# A helical minibinder against a Fodinibius halophilus peroxiredoxin

The starting design is a 69-residue minibinder that lays two helices against a peroxiredoxin family protein from Fodinibius halophilus. All structures and binding outcomes here are computed, not measured.

Target sequence: MIEKSSKYNLFVFFSDDDCMACTTEFVYYNRLNSDIHKSNLFIKGITNVSDSSLINAFVKQNDIKFEVYKSEELFKKYTIGDTPQSVLINVERDNIIIFRSFRKKTLSSQQATYDIINLIVRNSY

Starting binder: SEEIKEIIKDLRNIIKMLEQTKKKKEIIYREVKKSGNNPKKAEELKAFLGYAQENIDSLKKKVKKLEAA

Predicted structure:
Amino acid sequence: MIEKSSKYNLFVFFSDDDCMACTTEFVYYNRLNSDIHKSNLFIKGITNVSDSSLINAFVKQNDIKFEVYKSEELFKKYTIGDTPQSVLINVERDNIIIFRSFRKKTLSSQQATYDIINLIVRNSY
Amino acid sequence: SEEIKEIIKDLRNIIKMLEQTKKKKEIIYREVKKSGNNPKKAEELKAFLGYAQENIDSLKKKVKKLEAA
Repeated sequence: MIEKSSKYNLFVFFSDDDCMACTTEFVYYNRLNSDIHKSNLFIKGITNVSDSSLINAFVKQNDIKFEVYKSEELFKKYTIGDTPQSVLINVERDNIIIFRSFRKKTLSSQQATYDIINLIVRNSY
Repeated sequence: SEEIKEIIKDLRNIIKMLEQTKKKKEIIYREVKKSGNNPKKAEELKAFLGYAQENIDSLKKKVKKLEAA
């Protein structure tokens, strides 16, 4: 599941019942996906939803521009409880977790999530 | 091990970058708050300072755990 061709991987964990107040978060992840070269950042959506039609509906509703994968395994590995939640890992440093997005989902916390990821990834150029 | 030492070094560099960015934004926050011209910007800067500190604290804990291993 790890994309080894990129220095950082961002796993964006979601479920089909995630709150509508989280839609700003996906806009920011789409922006990161568009603005940062794939050698530095690779973004994967990870879901525990088993029904592909519900996954596709969520992807369409939230305009997700990055690839989505099913993995209960990764939910357990990264101790994911409430969704959406994002985990940034450094693939070159034993997949160490650099950043976890904030549980409180406000416009300011989602903007801070974007700013911090952007700072970490771009500062390593 | 040498791998753990490289991980610790990388984490400390990230902590330093986040702390430096916090200091710069704290100065900007005080200027924007003092002027009163853009209260939305002031609130955004204040929020960043708090959330950046949460990440710094989390990374410092991780460094301590790695140093103890």

On binder helix 1, Ile7 and Asp10 meet the target's Arg93 loop, while Ile14, Met17 and Thr21 cover target Ile98, Leu119 and Ile120. On helix 2, Phe48 and Tyr51 lean on a target helix. Asn55, Leu59 and Lys62 follow a target strand, where Asn55 hydrogen-bonds to the backbone of Ile98.

## Round 1: Leu18→Ile, Tyr51→Pro, Leu59→Ala

This variant ranks far lower than the start and has no reliable bound pose. Proline probably disrupts helix 2 while removing the ring that meets target Phe102, Ser109 and Ala112, and alanine has less reach toward target Ile98. No single edit can be blamed.

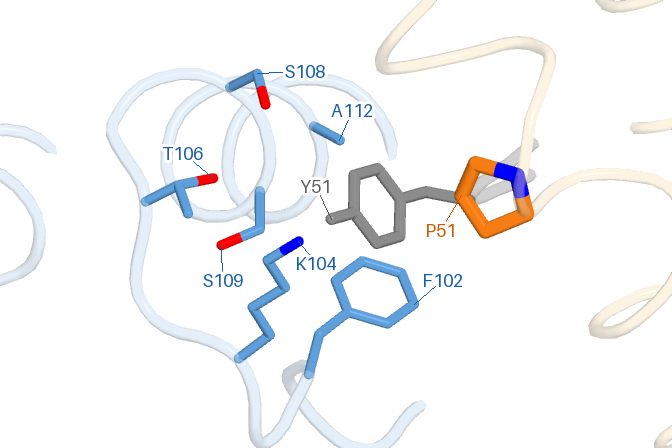
Tyr51→Pro laid onto the earlier pose, with the old side chain gray, the new one orange, and target residues including Phe102 and Ala112 blue. Dashes in these pictures mark polar contacts in a single prediction; the text counts only contacts that most of the models share.

## Round 2: Asp10→Glu, Ala47→Leu

Predicted affinity decreases sharply. Glu10 keeps the contacts with target Asn90 and Arg93, and Leu47 and Tyr51 settle against target Ser108, while binder Phe48 leaves target Leu119. These modest shifts do not explain so large a drop.

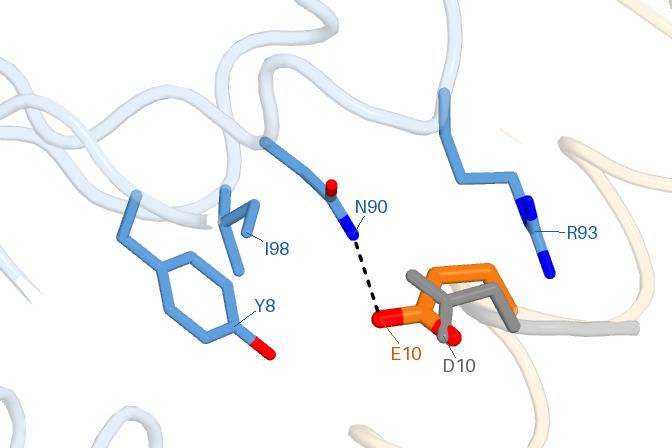
Asp10→Glu beside target Asn90 and Arg93.

## Round 3: Ile7→Met

The ranking is essentially unchanged, so the start remains the running best. Methionine keeps target Arg93 but loses Ile96. Binder Asp10 trades its hydrogen bond to target Asn90 for a salt bridge with Arg93, and binder Lys62 reaches target Ile97. Gains and losses may cancel.

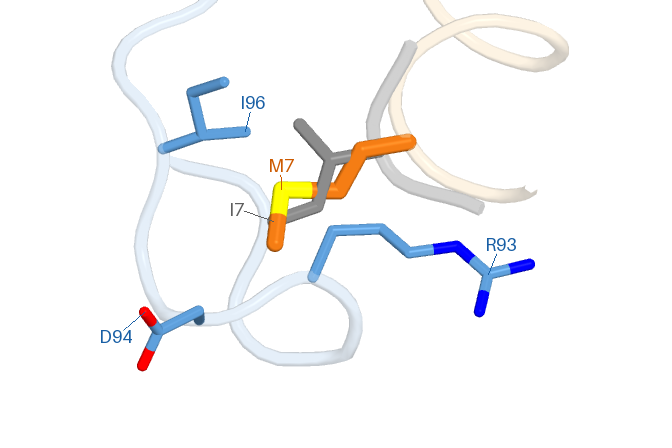
Ile7→Met with target Arg93, Asp94 and Ile96.

## Round 4: Ala52→Val

The design is predicted to bind much worse. Valine presses on target Ile116, which alanine only grazes, but binder Asn55 and Asp10 lose their hydrogen bonds to the target. The branched side chain may wedge the helix out of position.

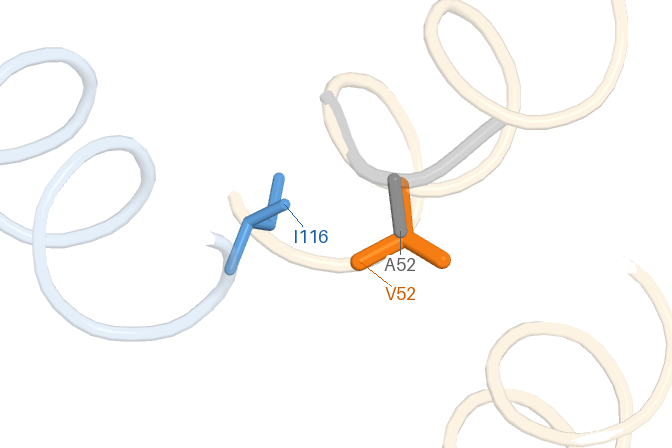
Ala52→Val against target Ile116.

## Round 5: Ile7→Glu

The predicted effect is strongly negative. Glutamate gives up target Ile96 and brings a negative charge close to target Asp94. Repulsion and lost hydrophobic contact seem to outweigh new salt bridges from binder Glu6 and Asp10 to target Arg93.

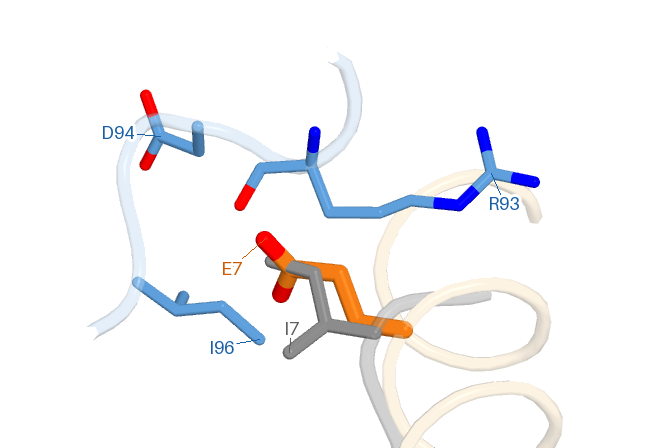
Ile7→Glu near target Arg93, Asp94 and Ile96.

## Round 6: Leu59→Glu

This edit is expected to reduce affinity greatly. Leucine rests on target Ile98, whereas glutamate only brushes Ile98 and Phe99, and binder Asn55 loses its bond to the strand backbone. A carboxylate is costly to strip of water, which probably makes it a poor partner for this nonpolar surface.

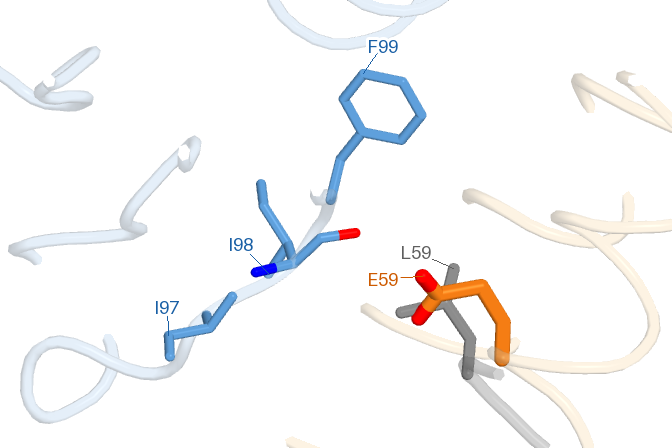
Leu59→Glu alongside target Ile97, Ile98 and Phe99.

## Round 7: Ile14→Arg, Tyr51→Arg

The pair ranks far lower, and its placement on the target is uncertain. Binder Ile14 ordinarily covers target Ile98 and Ile120, and Tyr51 meets target Phe102 and Ala112. Long, charged side chains plausibly suit neither patch, though their effects cannot be separated.

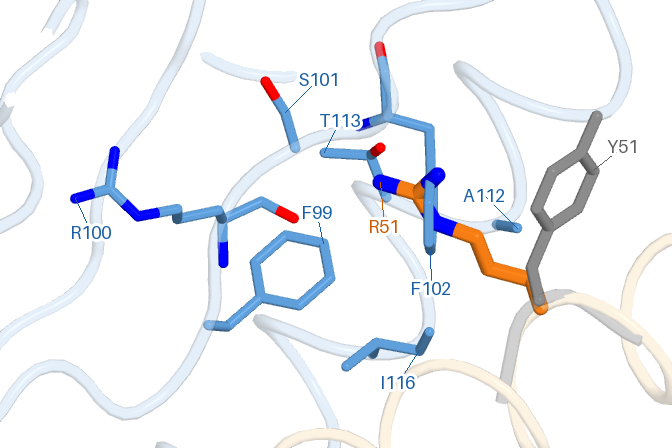
Tyr51→Arg overlaid on the earlier pose, near target Phe99, Phe102 and Ile116.

## Round 8: Met17→Leu

Predicted affinity increases, and this variant becomes the running best. Leucine retains target Leu119 and Asn123 but not Ile120, and binder Phe48 loses target Leu119. Added contact therefore does not explain the gain. Leucine is less flexible than methionine and may cost less to hold in place.

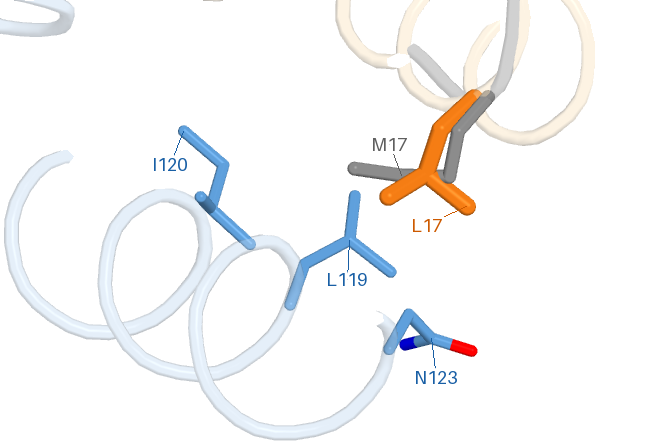
Met17→Leu facing target Leu119, Ile120 and Asn123.

## Round 9: Glu6→Leu, Lys22→His, Tyr51→Val

The combination ranks higher, and all three edits are carried forward. Val51 keeps target Phe102 and Ala112 and exchanges Ser109 for the hydrophobic Phe99 and Ile116, while binder Ala47 closes on target Ser108. Position 6 still only skims target Arg93, and position 22 makes no lasting contact. Valine is the likeliest contributor, but it is not tested alone.

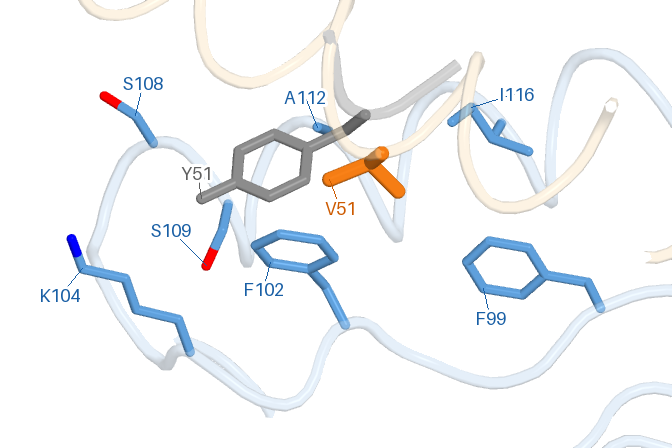
Tyr51→Val among target Phe99, Phe102, Ala112 and Ile116.

## Round 10: Glu3→Gln, Gly50→Glu, Ala52→Ile

Together these edits are expected to reduce affinity. Binder positions 3 and 50 stay at the fringe of the interface, while Ile52 now bears on target Ile116. As in round 4, a branched residue at 52 accompanies a loss, suggesting that alanine fits better.

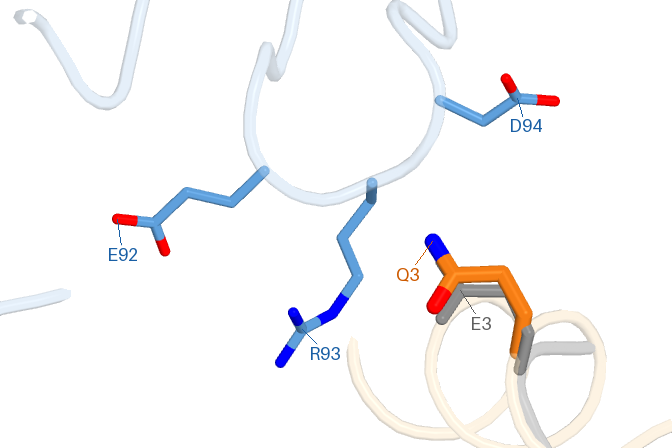
Glu3→Gln by target Glu92, Arg93 and Asp94.

## Round 11: Phe48→Asn

Predicted affinity decreases steeply, and no dependable pose emerges. In the running best, the phenyl ring lies across target Ala112, Asp115 and Ile116. Small, polar asparagine cannot offer that broad surface, so this single edit points to Phe48 as an anchor.

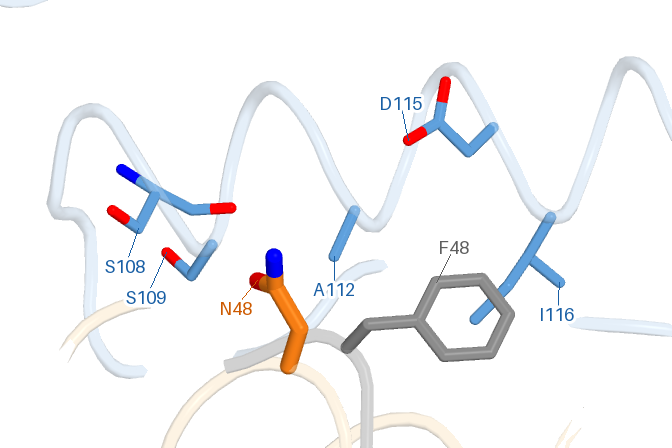
Phe48→Asn placed on the earlier pose, with target Ala112, Asp115 and Ile116.

## Round 12: Leu18→Tyr, Val51→Tyr

This variant is predicted to bind far worse, with no clear docking position. Tyrosine replaces the compact valine among target Phe99, Phe102, Ala112 and Ile116, but the starting design accommodates Tyr51. Suspicion therefore also falls on Tyr18, which may crowd target Ile116 and Leu119 where leucine makes only light contact.

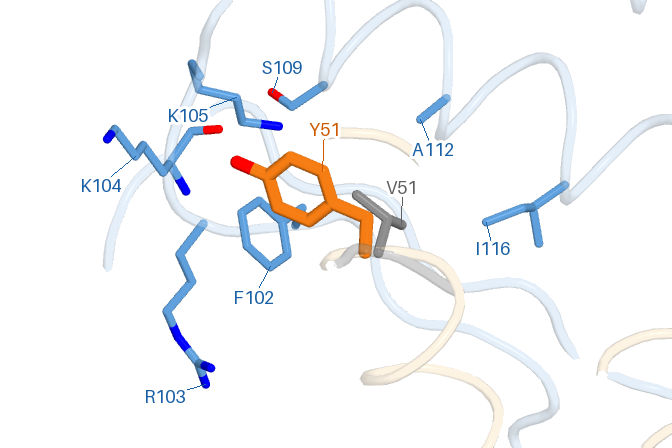
Val51→Tyr superimposed on the earlier pose, near target Phe102, Ala112 and Ile116.

## Round 13: Lys62→Ile

The edit ranks far lower and leaves the pose unresolved. Lysine lies along target Ile96 and Ile97, a reminder that charged residues can pack through their hydrocarbon stems. Isoleucine is more hydrophobic but may lack the necessary reach and flexibility.

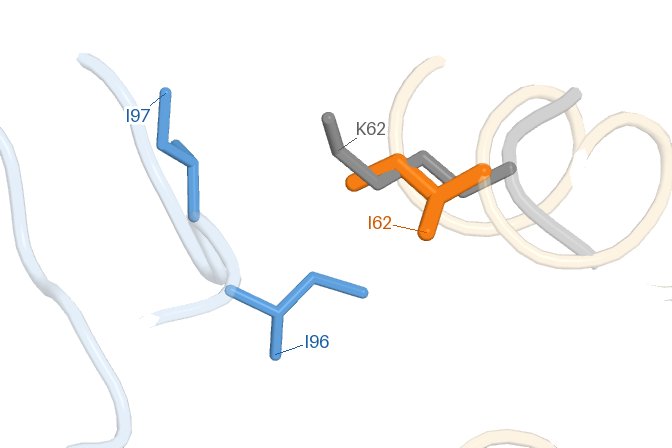
Lys62→Ile laid onto the earlier pose beside target Ile96 and Ile97.

## Round 14: Asp10→Ser, Glu43→Lys, Ala47→Val

The predicted effect is heavily negative, and the binder cannot be placed reliably. Serine removes an acid beside target Arg93. Near target Ser108, Lys43 reverses a charge and Val47 adds bulk. Any of these could contribute.

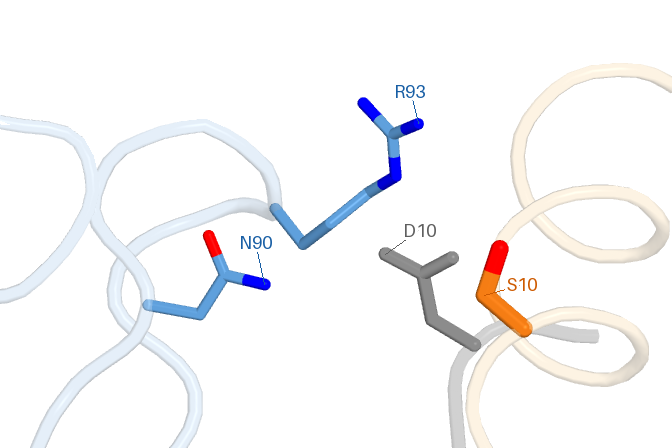
Asp10→Ser overlaid on the earlier pose with target Asn90 and Arg93.

## Round 15: Leu17→Ile, Gly50→Ile

Predicted affinity holds roughly level, and neither edit is kept. Ile17 meets target Leu119 and Asn123 as leucine does. Ile50 finds no consistent partner, and binder Val51 and Glu54 lose target Phe102, which suggests some tolerance at that edge.

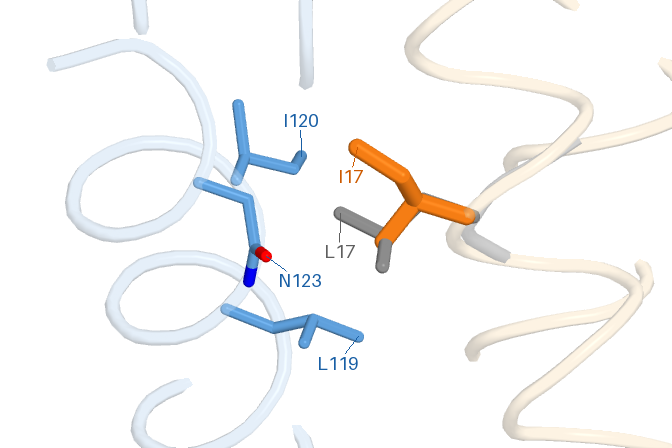
Leu17→Ile opposite target Leu119, Ile120 and Asn123.

## Round 16: Glu3→Met, Glu44→Asp

These edits are expected to enhance affinity, and both enter the running best. Glu3 hardly reaches target Asp94, whereas Met3 rests against Arg93 and Asp94 without bringing a like charge. Asp44 turns a glancing contact with target Ser108 into a hydrogen bond. Either change, or both, could account for the gain.

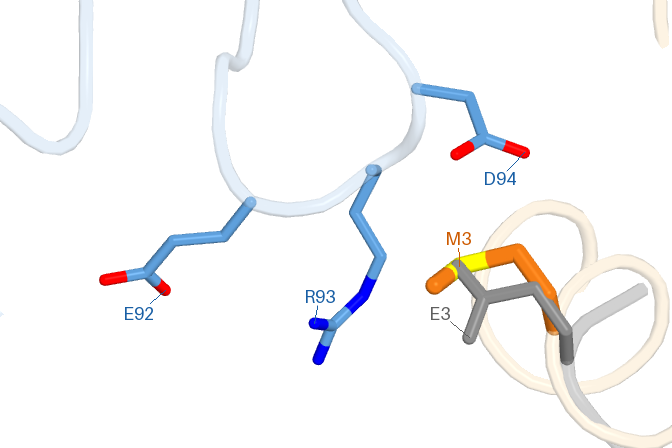
Glu3→Met next to target Glu92, Arg93 and Asp94.

## Round 17: Ile7→Leu, Lys62→Ile

The design ranks far lower and lacks a trustworthy pose. Both original residues touch target Ile96. Since Lys62→Ile alone has a similar effect in round 13, it is probably sufficient here, and little can be concluded about Leu7.

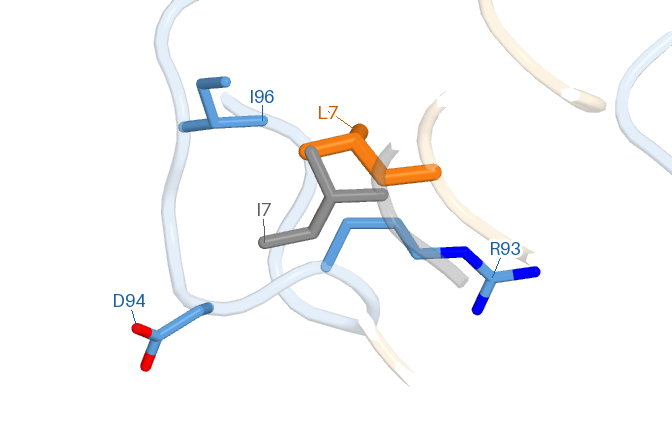
Ile7→Leu with target Arg93, Asp94 and Ile96.

## Round 18: Ile7→Ser, Glu43→Tyr, Leu59→Met

A large decrease in predicted affinity follows. Ser7 scarcely reaches target Arg93 and Ile96, and Met59 draws away from target Ile98. Binder Asn55 loses its hydrogen bond, and Lys62 loses target Ile97. New contacts, including Tyr43 on target Ser108, apparently cannot make up for the looser fit along the strand.

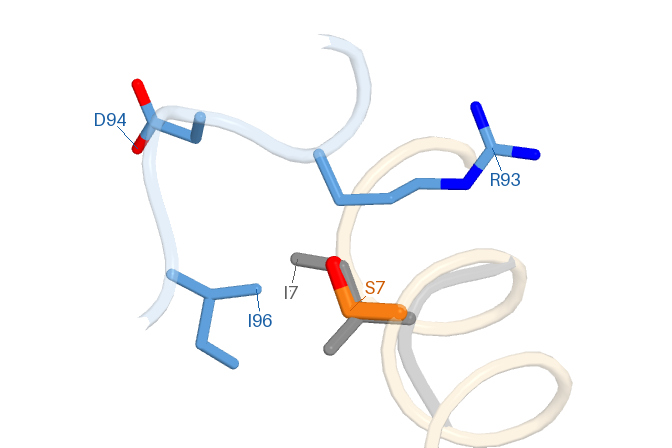
Ile7→Ser near target Arg93, Asp94 and Ile96.

## Round 19: Asp10→Thr, Leu17→Asp

The variant is predicted to bind much worse, and its bound position is unclear. Threonine cannot keep the salt bridge to target Arg93, and Asp17 puts a charge where leucine covers target Leu119. Both are plausible causes.

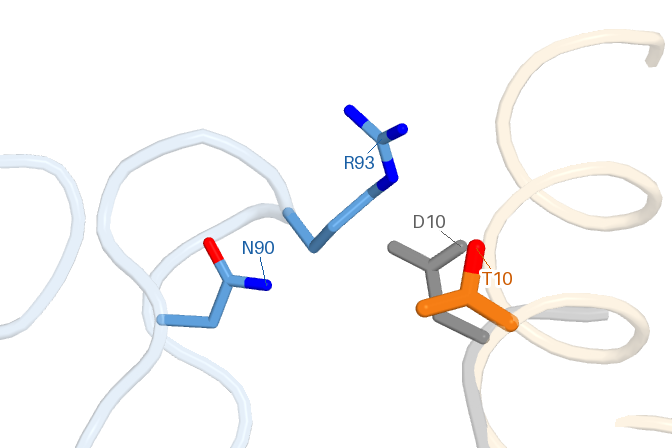
Asp10→Thr set on the earlier pose beside target Asn90 and Arg93.

## The resulting design

The best design comes from round 16 and carries Glu3→Met, Glu6→Leu, Met17→Leu, Lys22→His, Glu44→Asp and Tyr51→Val. It ranks far higher than the start, and its interface is predicted with confidence.

Final binder: SEMIKLIIKDLRNIIKLLEQTHKKKEIIYREVKKSGNNPKKAEDLKAFLGVAQENIDSLKKKVKKLEAA

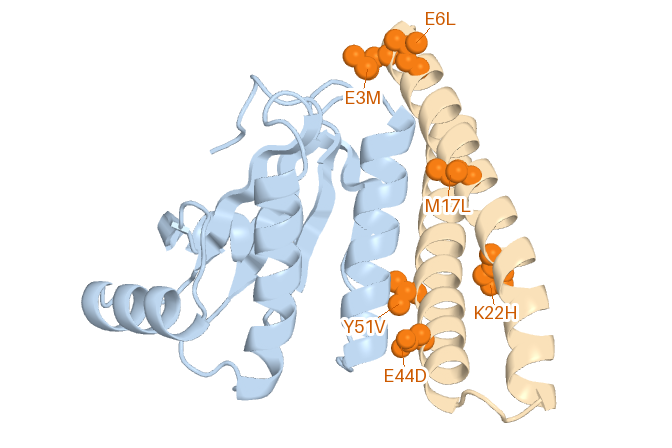
The whole final complex, with the target pale blue, the binder pale orange, and side chains that differ from the start as orange spheres.

## What this target wants from a binder

The predictions favor a closely fitted hydrophobic core. Binder Ile14 covers target Ile98 and Ile120, and leucine at 17, or probably isoleucine, suits target Leu119. Aromatic Phe48 and compact Val51 share target Ala112 and Ile116. Along the target strand, the favored arrangement is Leu59 on Ile98, Asn55 bonded to that residue's backbone, and the long Lys62 across Ile96 and Ile97.

At the edges, the best-ranked design surrounds target Arg93 with nonpolar residues at 3, 6 and 7 and a salt bridge from Asp10. At the other end, its short Asp44 hydrogen-bonds to target Ser108. The residues at 3, 6, 44 and 51 arrive in combined edits, so their individual value is less certain.

The predictions disfavor glutamate at 7 or 59, asparagine in place of the ring at 48, branched bulk at 52 and isoleucine at 62. Combined edits also caution against proline within helix 2 and charges at 14, 17 or 51. Extra contacts or salt bridges do not appear to pay when they come at the cost of the fit along the target's hydrophobic strand.